# Side-chain swaps in a minibinder against 6-pyruvoyl tetrahydrobiopterin synthase

The target is 6-pyruvoyl tetrahydrobiopterin synthase from Thermoproteota.

Target sequence: MGATVKRITRIGIEGLRFESIHYTPDSPRSQLHGHTFKVDIVVEGEPDSSGMIIDFRRLRKIVESIIAEWDQAVIMPLKDKEHIKISGPFNVKHVLIPFNTATTENIACTLLEKLLNRLKREDDVYPRLHSVLVRVWESYDRYAECIGELK

Starting binder sequence: SNAVIAELPWGGKLVLKLTFRPKSPEDYTRKNIFAAEAEALAVAGALLSKLQKRPLTNEEFREAARREVSKARKAVGPIFDIEAEVRDVNN

Predicted starting complex, target first:
Amino acid sequence: MGATVKRITRIGIEGLRFESIHYTPDSPRSQLHGHTFKVDIVVEGEPDSSGMIIDFRRLRKIVESIIAEWDQAVIMPLKDKEHIKISGPFNVKHVLIPFNTATTENIACTLLEKLLNRLKREDDVYPRLHSVLVRVWESYDRYAECIGELK
Amino acid sequence: SNAVIAELPWGGKLVLKLTFRPKSPEDYTRKNIFAAEAEALAVAGALLSKLQKRPLTNEEFREAARREVSKARKAVGPIFDIEAEVRDVNN
């Protein structure tokens, strides 16, 4: 193999959505008006022989399976489970995240962790990945990103 | 029960208990119950935020709770009767 330039490409999917509620220590009320989260994913890596990192539909299905758990859920830090007791008649889902606060940044990083764990099972894709980025929009004009650097 | 109940212990001494009851059978829907749980979480988050910054006296906590409950009443009061009770856990 000669000293050829290795091609690194970047692909993304946008506009995946889930409806949920979260709170933060500083601004809990703003979440009631922006209850729809939009998720974008960017993957960077080495193309295979067909020129692809991963098929767009395959990536989208993986991400959709992750965020479906979050739809119609209340998102809270795991530590708050012992301090906030909420019960109700419809068994509303509570999604616990491994951070001290349920900020949009920490939501993005939780989704990134779940996505990376899922992608590790894709033996034909994962070794070629260089980074994965999760972008979460909490409203039309505000977002947070979490980036996982693999290489 | 058709009520959302939230309990918010803090400082080891006080508990805020919120009960959201639909005003009518027609208001007893999954969407409305989700909204009540959202308001309960918003109250909890606001109070926890204050406590993370500094300890509060019992009176400061009661005042903060009244303000947050007032916001919850504005948000979902047309649909829910909201009962709020602050009690001492150790009495």

All structures and binding effects described here are computed, not measured.

## 1. Ala44Arg

Binder Ala44, in the first helix, packs against target Ile84. Should Ala44Arg be adopted, the target is predicted to be held far more weakly, so the starting design remains the template. The candidate has no reliable pose, probably because a long, charged side chain cannot fit this close hydrophobic contact.

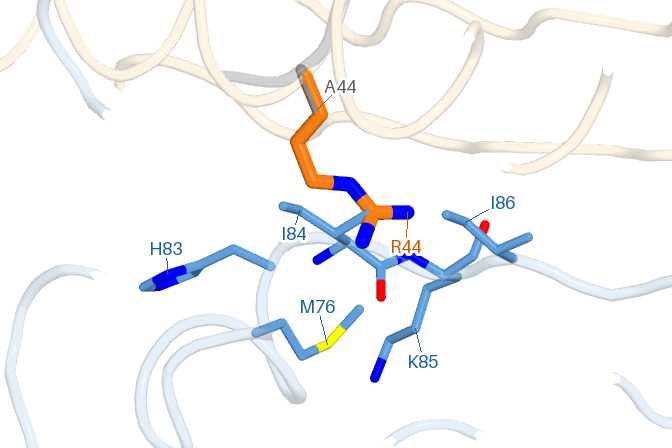
Ala44Arg overlaid on the template's pose near target Met76 and Ile84, with the old side chain gray, the new one orange and target residues blue. In every panel, a dashed line is a polar contact in that particular model; the text goes by what most predictions agree on, which may be fewer bonds.

## 2. Gln52Glu

Binder Gln52, in the first helix, grazes target Pro25 and Lys79. Gln52Glu is predicted to be roughly neutral for binding and is set aside. Glutamate forms a salt bridge with Lys79, but binder Arg30 and Ser49 lose hydrogen bonds to the target, possibly offsetting it.

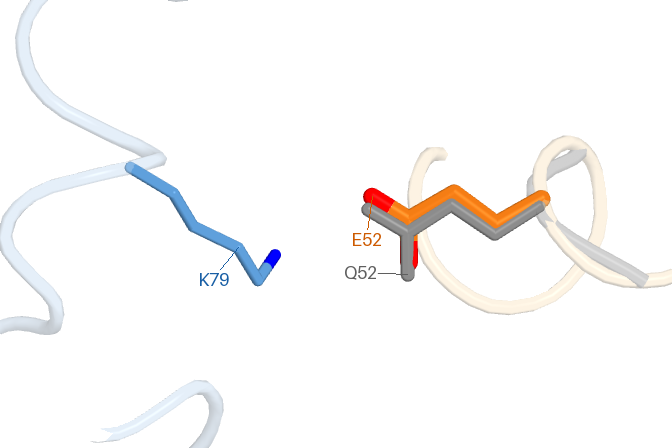
Gln52Glu beside target Lys79, with the template overlaid on the new pose.

## 3. Glu37Gln

Binder Glu37, in the first helix, packs against target Ile86 and Val92 and hydrogen-bonds to His94. With Glu37Gln, predicted binding stays about level, and the template stands. Glutamine keeps the packing but loses the hydrogen bond, suggesting that neither that bond nor the charge is essential.

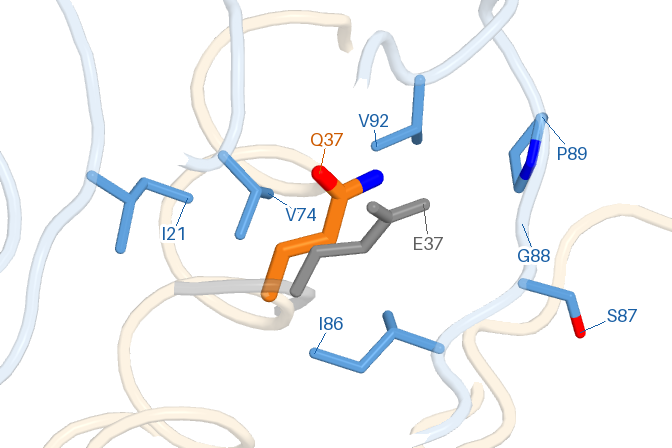
Glu37Gln near target Ile86 and Val92.

## 4. Glu7Gln

Binder Glu7, in the first strand, pairs backbone to backbone with target Lys85. Comparing Glu7Gln with the template, the predicted advantage goes to the template, which is retained. The candidate cannot be placed with confidence. The original contact does not explain this, since glutamine offers the same backbone.

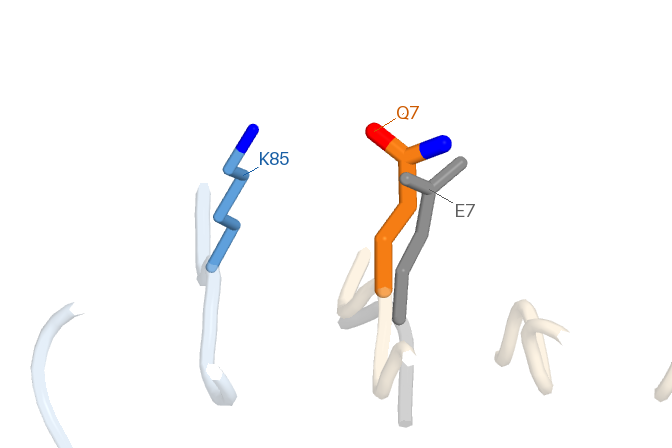
Glu7Gln beside target Lys85.

## 5. Leu48Glu

Binder Leu48, in the first helix, rests on target Ile84. With Leu48Glu in place, the target is expected to be held much more weakly, and the swap is dropped. No dependable pose emerges. Pressing a carboxylate against a hydrophobic side chain is likely to be costly.

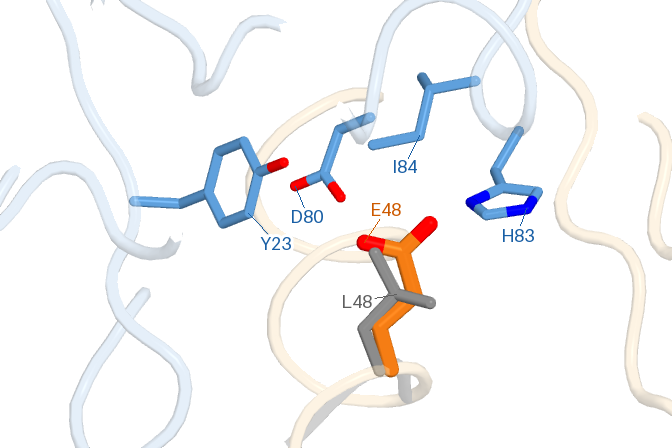
Leu48Glu overlaid on the template's pose near target Asp80, His83 and Ile84.

## 6. Ala72Tyr

Binder Ala72, in the second helix, makes only slight contact with target Arg29. Ala72Tyr is computed to be unfavorable for binding and is discarded. The candidate's placement is uncertain. The ring may crowd this spot, although so slight a contact offers little evidence.

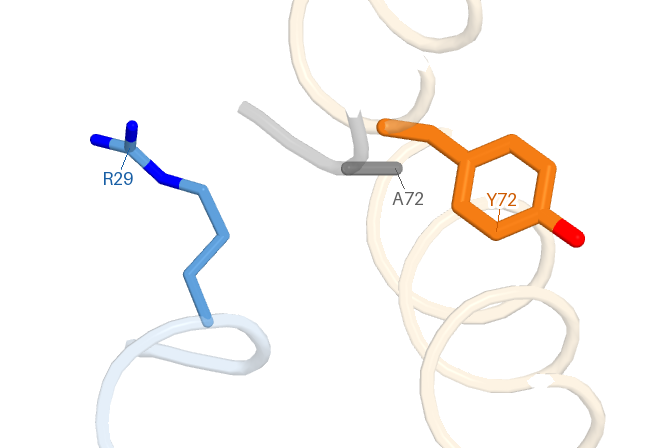
Ala72Tyr beside target Arg29.

## 7. Tyr28Trp

Binder Tyr28, in a loop, lies against target Pro89 and Phe90. Predicted binding goes down with Tyr28Trp, so tyrosine stays. There is no convincing model of the complex. Both residues are aromatic, so the larger indole may simply fit this target loop less well.

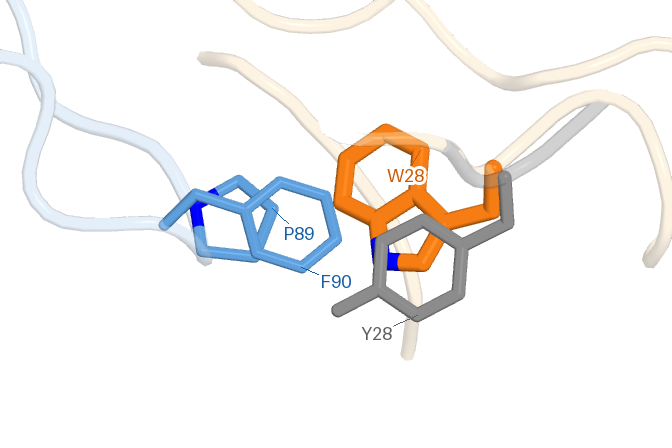
Tyr28Trp overlaid on the template's pose beside target Pro89 and Phe90.

## 8. Ala38Asn

Binder Ala38, in the first helix, packs against target Ile21. Between Ala38Asn and the template, the prediction strongly favors the template, which is kept. No trustworthy pose is found. Asparagine is larger and polar, and its amide probably suits this hydrophobic contact poorly.

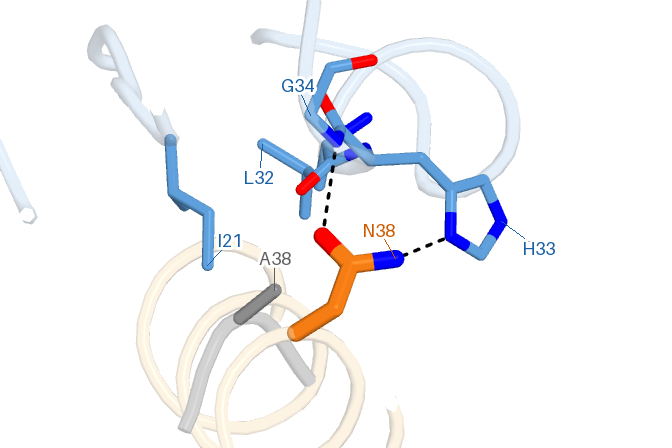
Ala38Asn near target Ile21, Leu32 and His33.

## 9. Glu37Tyr

Binder Glu37 still touches target Ile86, Val92 and His94. Should Glu37Tyr be adopted, the target is predicted to be held far more tightly, and this candidate becomes the template. Tyrosine keeps the packing on Ile86 and Val92, extends it to target Ser87 and Gly88, and hydrogen-bonds to the Gly88 backbone. Since glutamine made little difference, the gain probably comes from the ring's surface and the hydroxyl's reach rather than from removing charge.

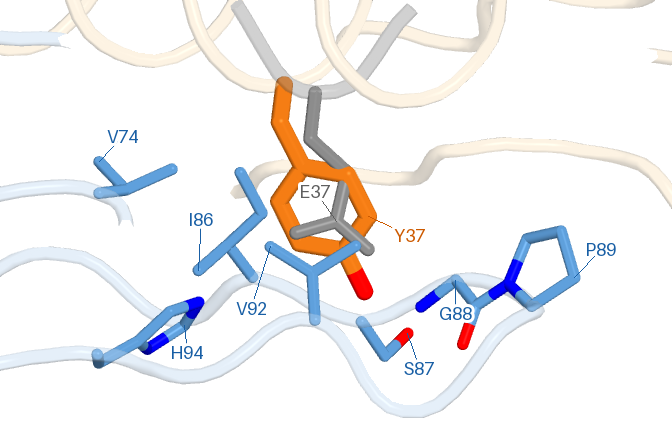
Glu37Tyr among target Ile86, Ser87, Gly88 and Val92.

## 10. Pro9Trp

Binder Pro9, in the first strand, just brushes target His83. Pro9Trp is predicted to be favorable for binding and joins the template. Tryptophan packs against target His83 and Lys85, and its backbone pairs with that of His83. Proline lacks an amide hydrogen, so replacing it may extend the strand pairing, though that effect cannot be separated from the ring's.

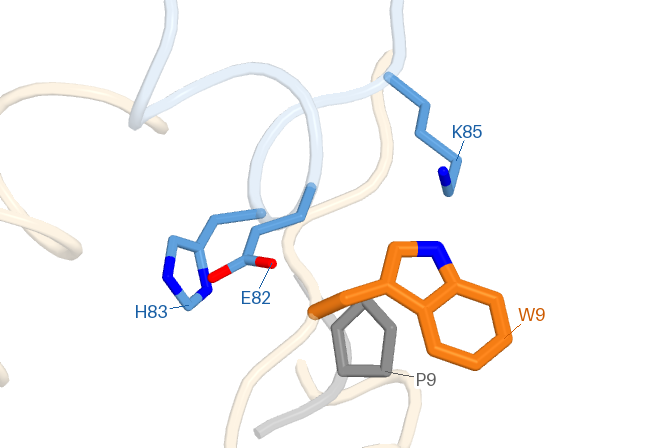
Pro9Trp beside target His83 and Lys85.

## 11. Asn2Leu

Binder Asn2, in the N-terminal loop, has marginal contact with target Pro89. Computed binding hardly moves with Asn2Leu, and the swap is left out. Leucine also only skims Pro89, apparently too distant for its hydrophobicity to count.

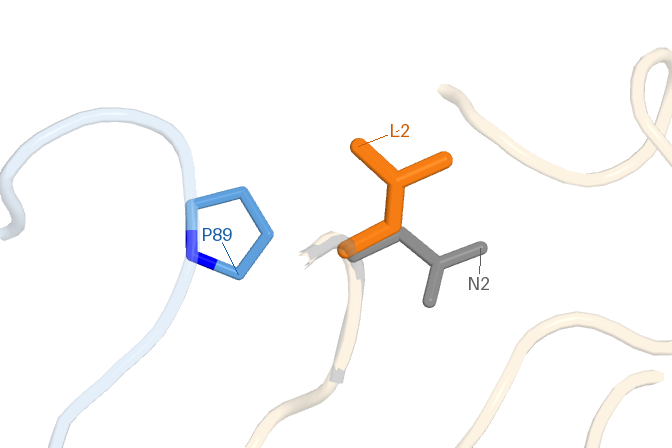
Asn2Leu near target Pro89.

## 12. Arg30Asn

Binder Arg30, in the first helix, packs against target Phe90 and hydrogen-bonds to its backbone. Arg30Asn loses to the template in predicted binding, so arginine stays. The shorter asparagine makes no lasting target contact, and binder Tyr28 also leaves Phe90, although binder Val4 and Tyr37 now touch it. Lost packing is the likelier cause, because candidates 2 and 11 lack the hydrogen bond at no evident cost.

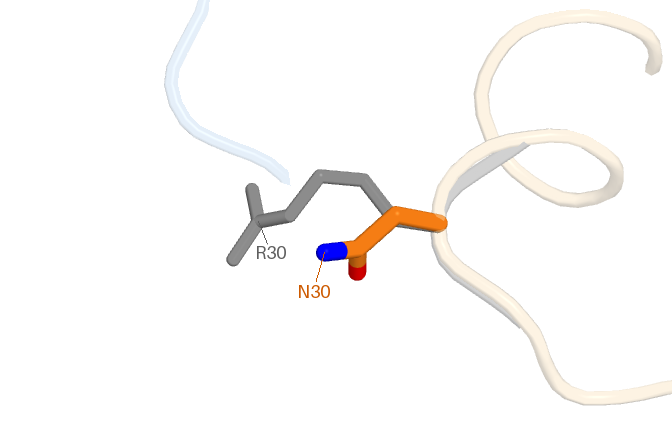
Arg30Asn, with the template overlaid on the new pose and no target residue close enough to draw.

## 13. Gln52Glu

In the template carrying Tyr37 and Trp9, binder Gln52 lightly touches target Lys79, Asp80 and His83. With Gln52Glu, the target is expected to be held more tightly, and the swap is carried forward. Glutamate forms a salt bridge with Lys79 despite the like charge of Asp80 nearby, and binder Tyr37 gains contact with target Ile21. The same bridge brings no net benefit in candidate 2, so its value seems to depend on the surrounding interface.

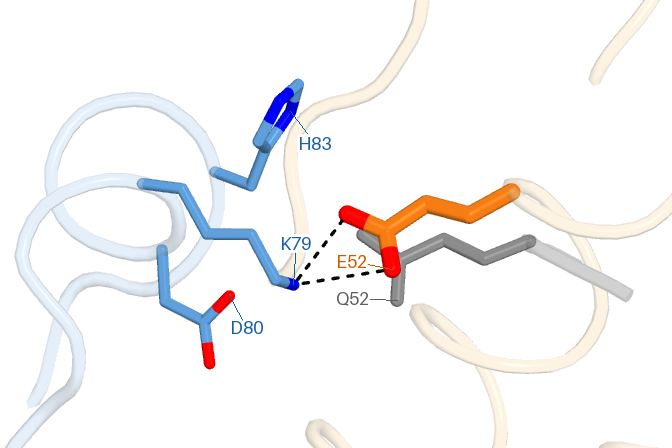
Gln52Glu beside target Lys79, Asp80 and His83.

## 14. Glu7Trp

Binder Glu7 remains paired with the backbone of target Lys85. Glu7Trp is computed to be about neutral for binding and is not kept. Tryptophan preserves the pairing and adds packing on target Lys85, Ile86 and Ser87 without clear benefit. Negative charge thus appears dispensable in this template, leaving the earlier glutamine result unexplained.

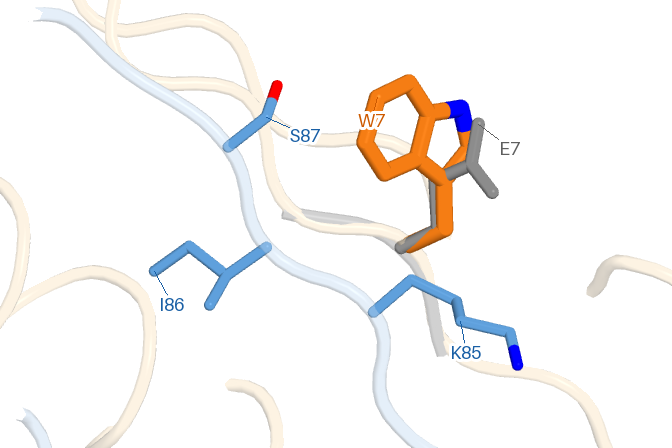
Glu7Trp beside target Lys85, Ile86 and Ser87.

## 15. Leu41Lys

Binder Leu41, in the first helix, sits against target Tyr23, Val74 and Ile86. Predicted binding falls sharply with Leu41Lys, so leucine is retained. Lysine touches target Val74, Met76 and Ile86 and forms a salt bridge with Asp80, but loses Tyr23. The bridge probably cannot repay the cost of placing a charge in this hydrophobic patch.

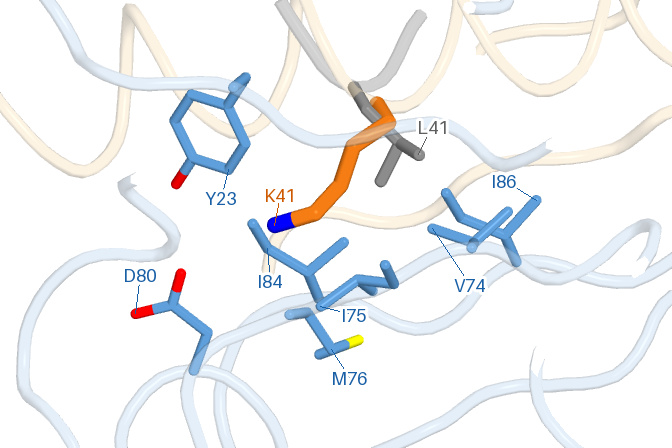
Leu41Lys among target Tyr23, Val74, Met76, Asp80 and Ile86.

## 16. Val43Ile

Binder Val43, in the first helix, only grazes target Arg29. Val43Ile and the template are effectively tied in predicted binding, and valine stays. Isoleucine's contact is just as faint, so the extra carbon seems to find nothing to pack against.

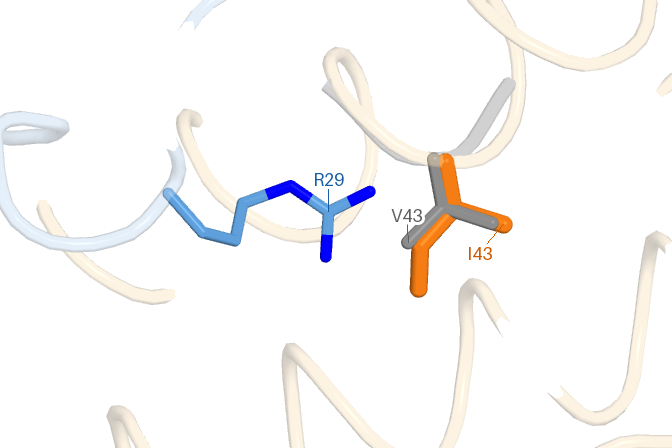
Val43Ile near target Arg29.

## 17. Asn2Phe

Binder Asn2 still lies at the edge of target Pro89. Should Asn2Phe be adopted, the target is predicted to be held about as tightly, so the template is unchanged. Like leucine, phenylalanine scarcely reaches Pro89, suggesting that this position is peripheral.

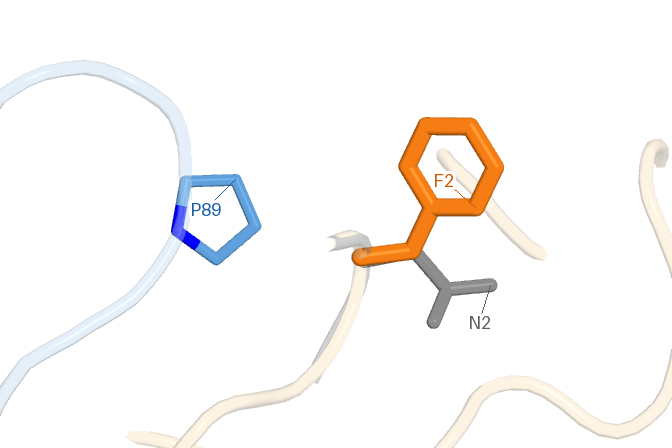
Asn2Phe near target Pro89.

## Final design and target preferences

The best design is candidate 13, combining Glu37Tyr, Pro9Trp and Gln52Glu. Its interface is modelled with confidence, and it is predicted to bind far better than the starting design.

Final binder sequence: SNAVIAELWWGGKLVLKLTFRPKSPEDYTRKNIFAAYAEALAVAGALLSKLEKRPLTNEEFREAARREVSKARKAVGPIFDIEAEVRDVNN

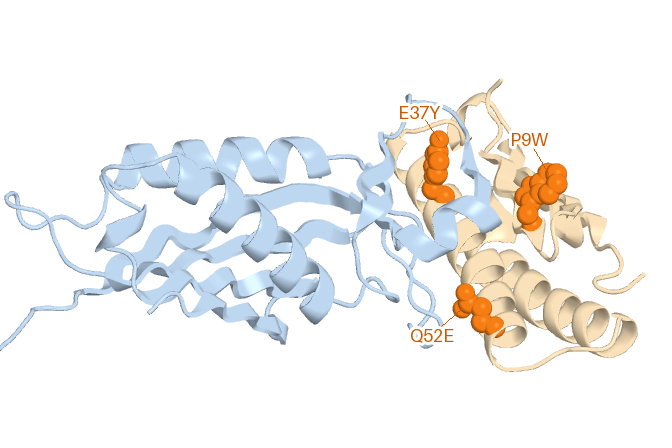
The final complex, with the target pale blue, the binder pale orange and the changed side chains as orange spheres.

The predictions favor a binder that pairs a strand with target His83, Lys85 and Ser87 through binder positions 9, 7 and 5, with tryptophan preferred to proline at 9. Alongside it, the first helix covers a hydrophobic surface including target Ile21, Tyr23, Val74, Ile84, Ile86 and Val92. Here the binder does best with tyrosine at 37 to reach the target's Gly88 backbone, small alanines at 38 and 44, and leucines at 41 and 48.

At the margins, the predictions favor binder Tyr28 and Arg30 against target Phe90 and, in the improved template, Glu52 facing target Lys79. Binder Glu39 and Glu68 form salt bridges with target Arg29, but their contribution is untested.

The changes predicted to cost most put charged or polar groups at binder positions 38, 41, 44 and 48, even when a salt bridge forms. Larger side chains at 28 and 72, asparagine at 30 and glutamine at 7 are also disfavored, while extra hydrophobic bulk at 2, 7 and 43 brings no clear gain.